Side-chain substitutions in a minibinder against Lin-28B

The target was the cold-shock domain of human protein lin-28 homolog B.

Target sequence: RGTGHCKWFNVRMGFGFISMINREGSPLDIPVDVFVHQSKLFMEGFRSLKEGEPVEFTFKKSSKGLESIRVTGP

Starting minibinder sequence: SREEAERAYREFVRLVRRLRDEGLSEEVVERIVALFLRFLPPEEREGMLEKLREGIRKIAEEGIGFDALIESFRQLIEAAQ

Structure prediction before any mutation:
């Protein structure tokens, strides 16, 4: 589980990246980018993110990266 | 046209599969980026160039998101017809 903010998200392409600044309750020295697809956004109305928008999310770990699996606002 | 969009889709899928199978290649990244930009409105292209480059590199390095990337392109070209 992590928290951070939307780095960028493009609604035409339906994907973007979150900058994770807190991982499992611990602040990170260097923010980690986490891939987000619009199908993983759990929010009312139009599913999108704005640059800088604070987010809370769960993720799964791959060999060298993280992919969001459920993204909500704070 | 639909024929042009279908050809672009097949090329995009081939490039993404190369990226997945062969790893990070700047040539492949640039070709994928070019296909995305081709179907974005001109006013969005400059702002998205470096974001796409960085994003696709991260996808290749992390080995995740390839299926979602293909679906993103399908969505984009369908909206652009």
């Amino acid at each position: 589980r992590g928290t951070g903010h939307c780095k960028w998200f493009n609604v035409r392409m339906g994907f973007g990246f979150i900058s994770m600044i807190n991982r499992e309750g611990s602040p990170l020295d260097i923010p980690v980018d986490v891939f987000v697809h619009q199908s993983k956004l759990f929010m009312e109305g139009f599913r999108s993110l704005k640059e800088g928008e604070p987010v809370e999310f769960t993720f799964k770990k791959s060999s060298k990266g993280l992919e969001s699996i459920r993204v909500t606002g704070p | 046209s639909r024929e042009e969009a279908e050809r672009a889709y097949r090329e995009f899928v081939r490039l993404v599969r190369r990226l997945r199978d062969e790893g990070l290649s700047e040539e492949v990244v640039e070709r994928i980026v070019a296909l995305f930009l081709r179907f974005l409105p001109p006013e969005e292209r400059e702002g998205m160039l470096e974001k796409l480059r960085e994003g696709i590199r991260k996808i290749a390095e992390e080995g995740i998101g390839f299926d979602a990337l293909i679906e993103s392109f399908r969505q984009l070209i369908e909206a652009a017809q």

All structures and outcomes described here were computed rather than measured.

The first trial changed the binder's M to H at position 48, I to K at 64, A to W at 68 and Q to Y at 75. M48 had rested on target W8, N10 and M13, I64 on target L66, and A68 on target F35 and H37, while Q75 grazed the surface. The variant was predicted to perform far worse than the starting design, which remained the working design. It could not be placed reliably on the target, possibly because two hydrophobic contacts had become polar.

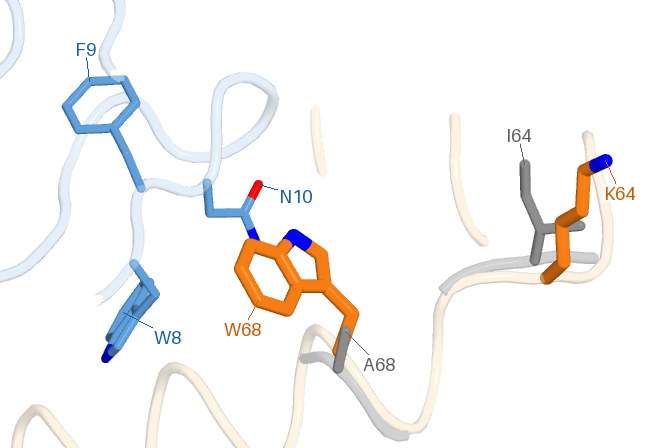
A to W at 68 and I to K at 64 (old side chains gray, new orange) near target W8, F9 and N10 (blue), with the old binder overlaid on the new pose. Throughout, dashed lines are the polar contacts of just the one model drawn; some don't hold up in repeat predictions, and the text doesn't count them.

The second trial changed K to R at position 58, E to V at 61 and Q to L at 75. Only K58 had made substantial contact, lying against target F17 and forming a salt bridge with target D33. Predicted affinity stayed at baseline, and the substitutions were dropped. Arginine preserved both interactions, as suits another long, positively charged side chain.

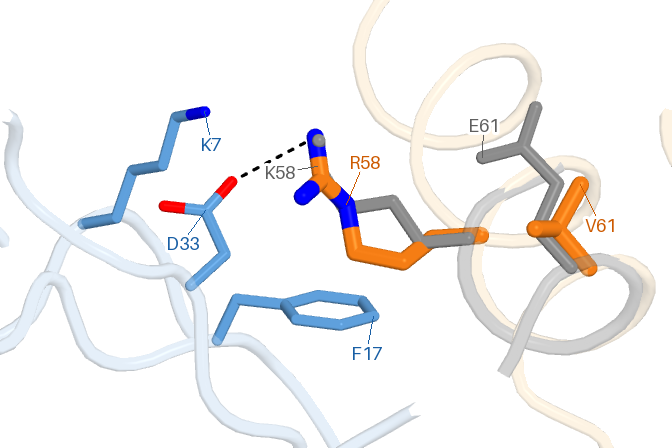
K to R at 58 and E to V at 61, with target K7, F17 and D33.

The third trial changed the same K to L at position 58, and S to W at 72. In helix 4, S72 had touched target F15 and hydrogen-bonded to the backbone of target M13. The expected effect on affinity was severely detrimental, and no dependable pose emerged. Leucine cannot form a salt bridge and tryptophan may have overfilled the serine's site, so either could have been responsible.

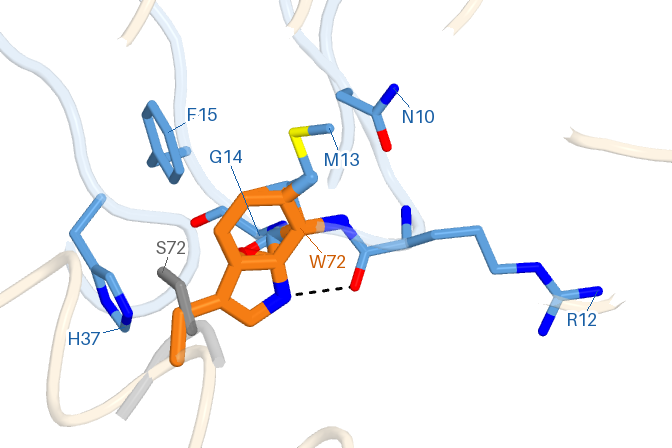
S to W at 72, with target M13, F15 and H37.

The fourth trial examined P to A at position 42, K to L at 51, E to P at 62 and G to D at 65. K51 had lain on target W8 and E62 on target G65, while binder G65 brushed target F35 and P42 made no lasting contact. Modelled binding was essentially unaffected, and nothing was kept. Leucine still covered target W8, suggesting that a hydrocarbon chain sufficed there. Binder P62 and D65 gained backbone hydrogen bonds, perhaps offset by repulsion between D65 and target E67.

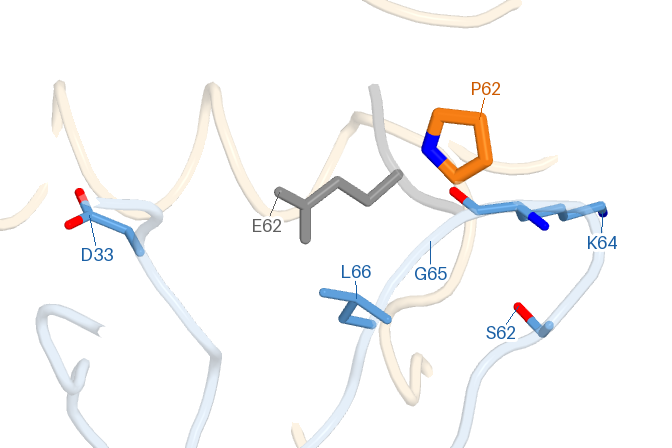
E to P at 62, with target K64 and G65.

The fifth trial changed L to K at position 52, E to Q at 54 and the peripheral Q to N at 75. In helix 3, L52 had contacted target M13 and E54 had paired with target K7. The variant was predicted to perform far worse than the working design, and its placement was uncertain. Putting a charge into a hydrophobic contact and removing a salt bridge were both plausible causes.

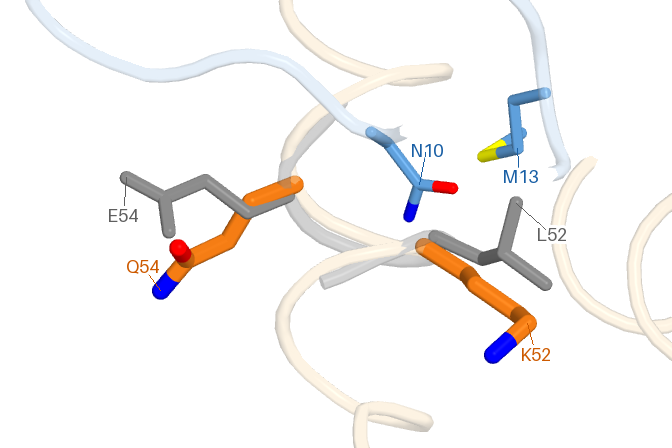
L to K at 52 and E to Q at 54 near target N10 and M13, with the old binder overlaid on the new pose.

The sixth trial changed F to I at position 36, E to W at 61, E to Q at 62 and A to L at 68. On the target, F36 had touched M13 and F15, E61 had grazed K64, E62 had met G65, and A68 had faced F35 and H37. Computed affinity remained near baseline, so the working design stood. Isoleucine no longer reached target F15, but W61 settled against target K64 and Q62 made a backbone hydrogen bond to target S62, perhaps compensating. L68 kept alanine's partners.

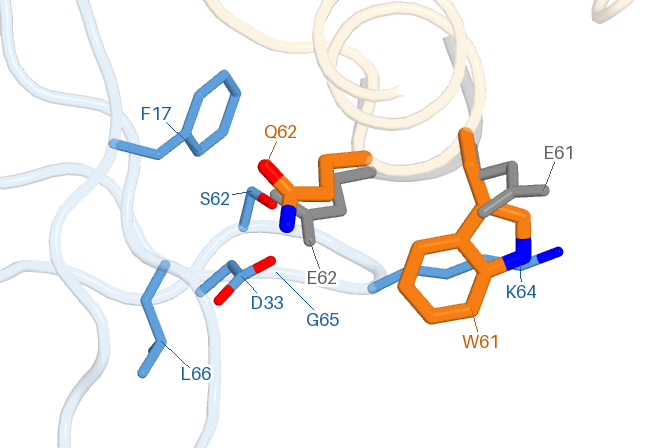
E to Q at 62 and E to W at 61, with target S62, K64 and G65.

The seventh trial changed E to A at position 46 and G to A at 65. E46 had no stable target contact, and the loop glycine had only skimmed target F35. The predicted effect on affinity was beneficial, and this variant became the working design. A65 now pressed against target F35, while A46 made no contact. The methyl group meeting an aromatic ring offered a likely explanation, although neither substitution was tested alone.

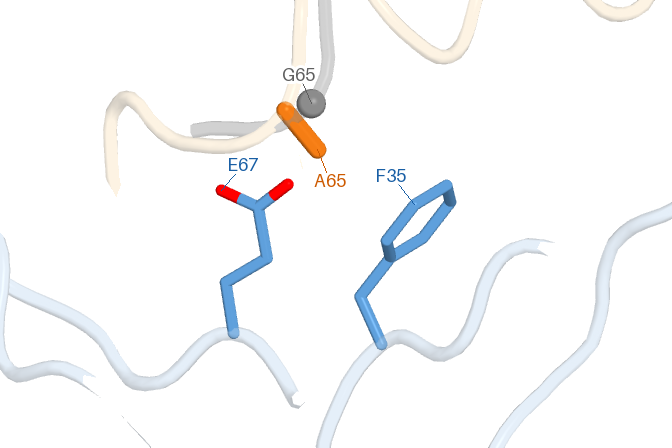
G to A at 65, with target F35 and E67.

The eighth trial examined I to M at position 59, I to T at 64 and A to F at 68. I59 had lain against target F17 and F35, I64 against target G65, and A68 against target F35 and H37. Modelled binding was diminished. M59 and F68 kept the same partners and T64 hydrogen-bonded to target E67, so the contacts did not clearly explain the decline.

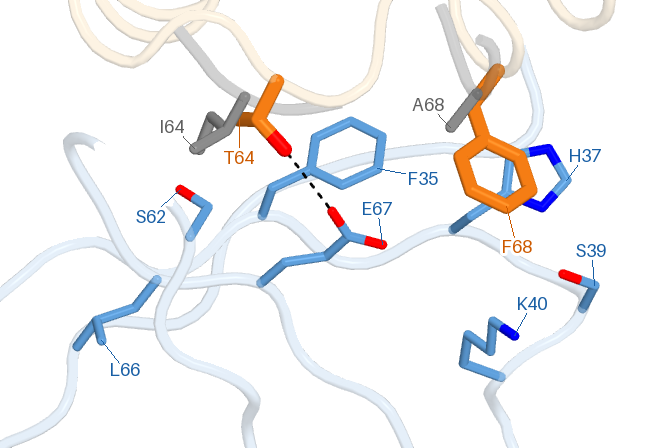
A to F at 68 and I to T at 64, with target F35, H37 and E67.

The ninth trial changed E to Q at position 44 and the same A to Y at 68. E44 had formed a hydrogen bond with target N10 and a salt bridge with target R12. The variant was predicted to perform on par with the working design and was set aside. Glutamine lost both bonds, though a new salt bridge between binder K51 and target E51 may have compensated. Tyrosine stayed on target F35 and H37, suggesting that position 68 could accommodate a ring.

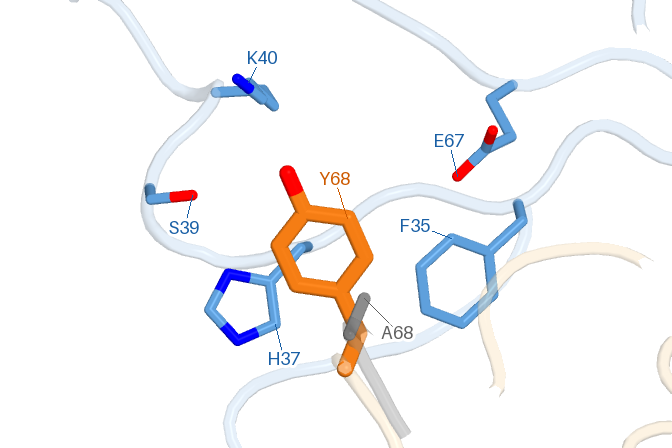
A to Y at 68, with target F35 and H37.

The tenth trial changed E to W at position 62, I to T at 64, E to Y at 71 and Q to D at 75. E62 and I64 had met the target around G65, E71 had brushed target H37, and Q75 had hydrogen-bonded to target V11 and Q38. Predicted affinity held at baseline, and the variant was not adopted. Tryptophan extended to target F17 and D33, and T64 again bonded to target E67. These gains may have been cancelled as binder K58 left target F17 and position 75 lost its bonds.

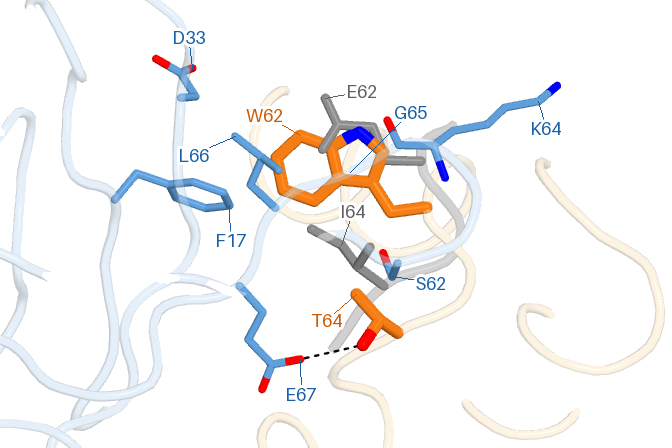
E to W at 62 and I to T at 64, with target F17, D33, K64 and E67.

The eleventh trial changed E to R at position 3, S to D at 25, R to Y at 38 and Q to D at 75. Only Q75 had engaged the target, through those same hydrogen bonds. The expected effect on affinity was slightly beneficial, and all four substitutions were carried forward. D75 again lost the bonds, while binder S72 gained one to target H37. No single substitution could be credited.

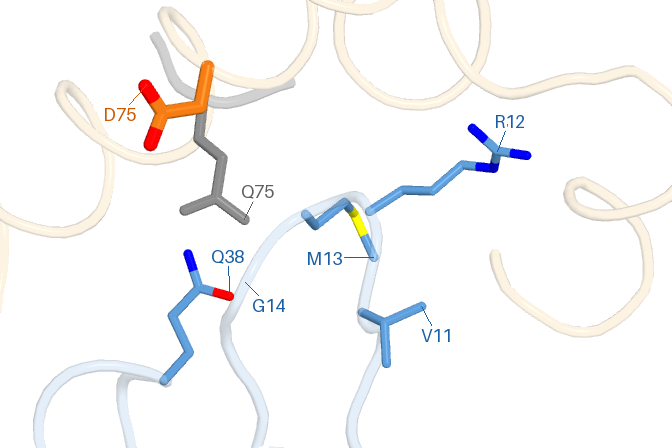
Q to D at 75, with target V11 and Q38.

The twelfth trial examined I to V at position 32, P to E at 42 and A to V at 60, all helical sites without lasting target contact. Predicted binding was unaffected, and none was retained. The new residues also stayed clear of the target.

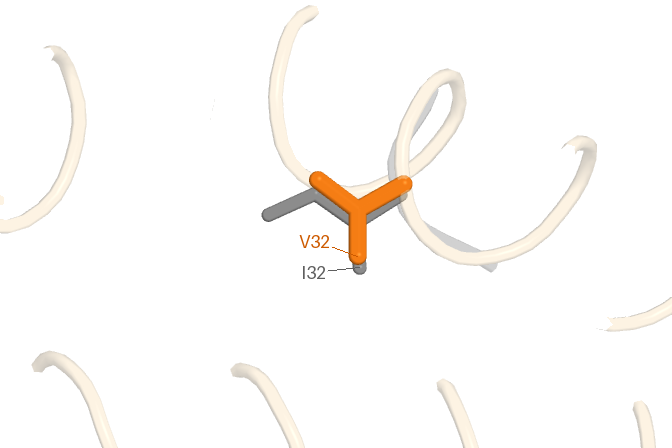
I to V at 32, with no target residue nearby.

The thirteenth trial combined E to A at position 27, also off the interface, with I to V at 32 and A to V at 60. The variant was predicted to perform worse than the working design. None of the new residues reached the target, and although binder K58 approached the like-charged target K7, the cause remained unclear.

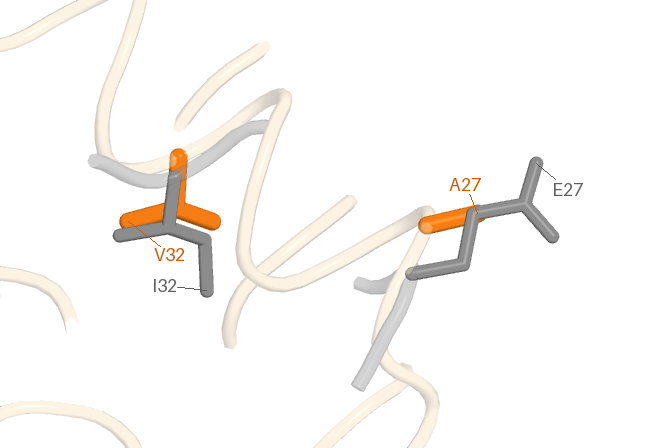
E to A at 27 and I to V at 32, with no target residue nearby.

The fourteenth trial changed G to K at position 55 and A to W at 65. G55 had lightly touched target W8 and F17, and A65 had rested on target F35. The pair sharply lowered predicted affinity and left no trustworthy pose. Both small residues had faced aromatic rings, where bulk may have held the proteins apart.

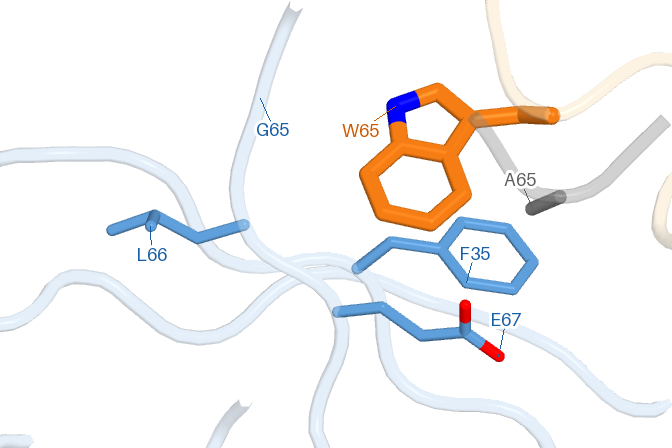
A to W at 65, with target F35, L66 and E67.

The fifteenth trial changed the same G to Y at position 55, and S to L at 72, where serine had contacted target M13, F15 and H37. The computed effect on affinity was strongly detrimental, and the binding mode was uncertain. Every enlargement at either position had accompanied a large loss, which suggested limited room, although none was made alone.

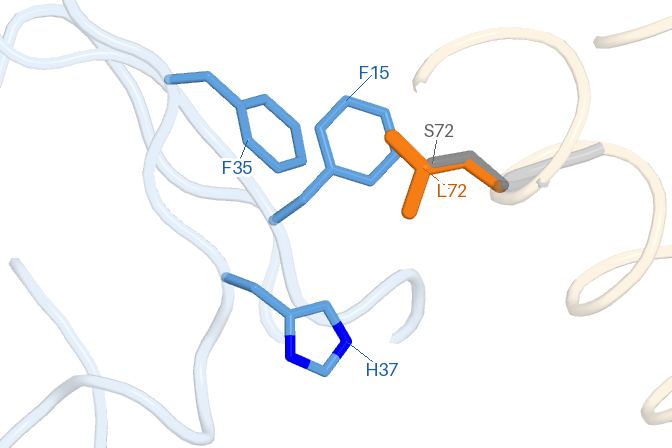
S to L at 72 near target F15, F35 and H37, with the old binder overlaid on the new pose.

The sixteenth trial examined A to R at position 5 and F to L at 66, where neither residue had held a target contact. Modelled binding was unaffected, and the working design stood. The replacements likewise lay off the interface, probably explaining the indifference.

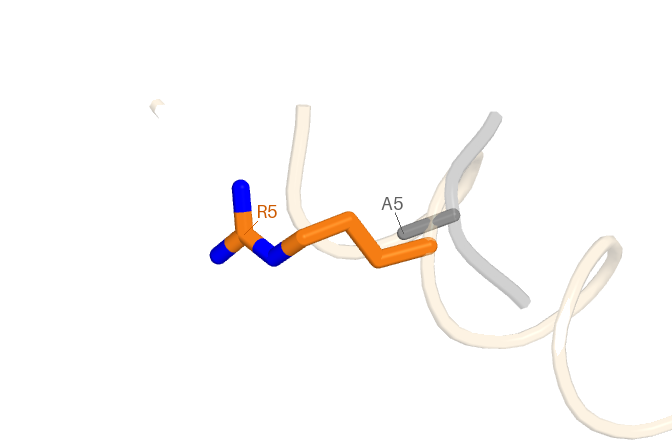
A to R at 5, with no target residue nearby.

The seventeenth trial changed V to A at position 28, G to E at 47 and A to V at 60, all without stable target contacts. The variant was predicted to match the working design and was not kept. E47 lay near the similarly charged target E51, apparently at little net cost.

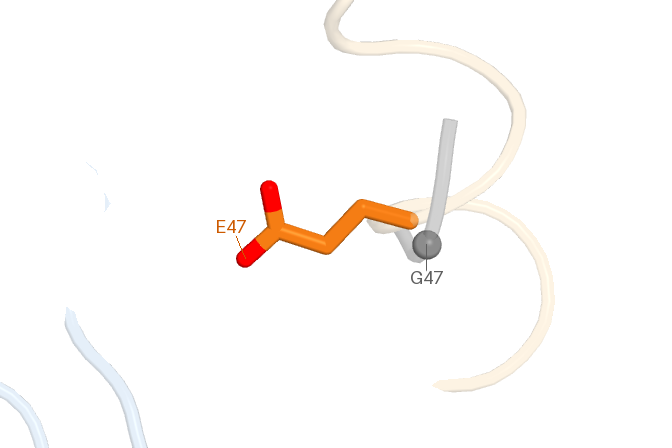
G to E at 47, with no target residue close enough to draw.

The eighteenth trial changed K to F at position 51 and K to L at 58. Each lysine had engaged a ring and an acid on the target, W8 and E51 for the former, F17 and D33 for the latter. Predicted affinity fell far below baseline, with no reliable placement. Position 51 had tolerated losing its charge, whereas both variants with L58 fared badly, so the charge at 58 probably mattered more.

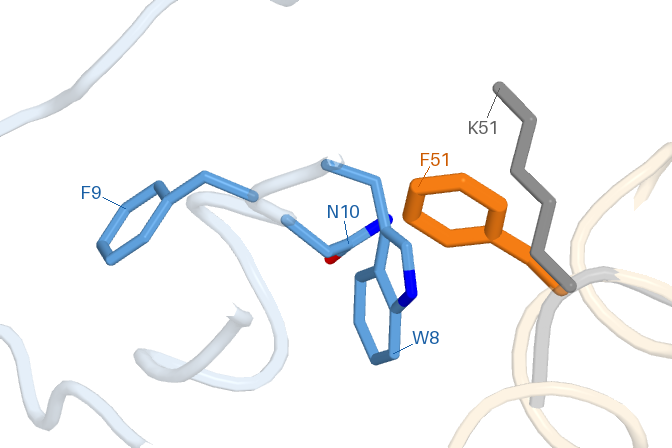
K to F at 51 near target W8, F9 and N10, with the old binder overlaid on the new pose.

The nineteenth trial changed F to A at position 12, E to A at 27 and I to V at 32, all outside the interface. The expected effect on affinity was slightly beneficial, and the substitutions were kept. None touched the target, though binder E44 and A65 gained hydrogen bonds to target N10 and E67, respectively, and S72 lost its bond to target H37. Two of the substitutions had earlier accompanied a decline, and the contacts gave no clear explanation.

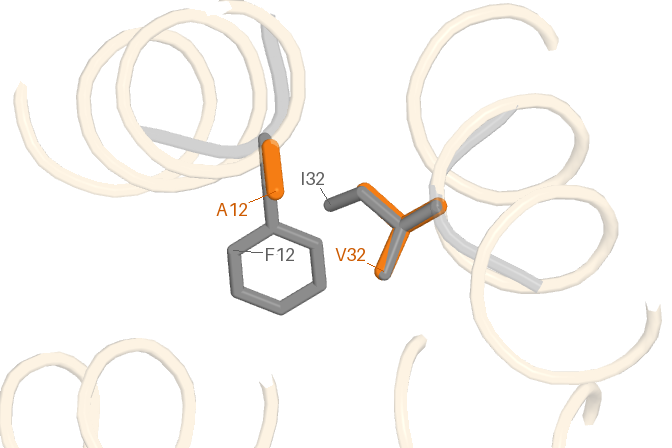
F to A at 12 and I to V at 32, with no target residue nearby.

This variant was the best overall and was predicted to bind far better than the start, with a moderately confident interface. Its sequence was: SRREAERAYREAVRLVRRLRDEGLDEAVVERVVALFLYFLPPEERAGMLEKLREGIRKIAEEGIAFDALIESFRDLIEAAQ

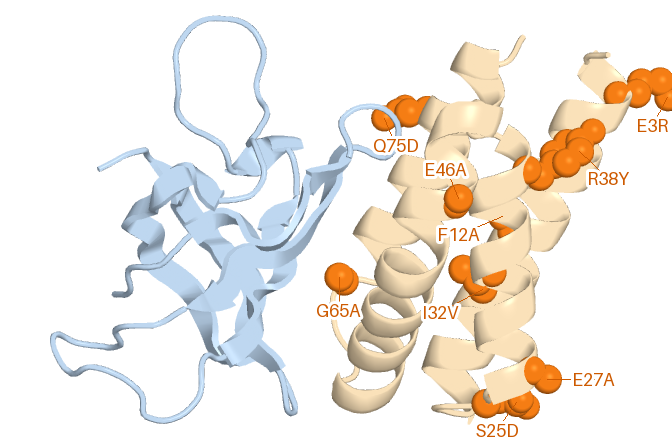
The final complex, with the target pale blue, the binder pale orange and side chains differing from the start as orange spheres.

Overall, the predictions favored hydrophobic cover for target W8, M13, F15, F17 and F35, supplied by binder F36, L40, M48, L52, I59 and L69. Around this patch they retained complementary charges, with binder E44, E54 and K51 facing target R12, K7 and E51, and favored lysine or arginine at position 58 beside target F17 and D33. Close approaches appeared to suit small binder residues, namely glycine at 55, alanine at 65 and a hydrogen-bonding serine at 72, whereas positions 62 and 68 were more permissive. Although substitutions were only tested in groups, the predictions argued against bulk at 55, 65 or 72, polar replacements at 48 or 52, and loss of the positive charge at 58.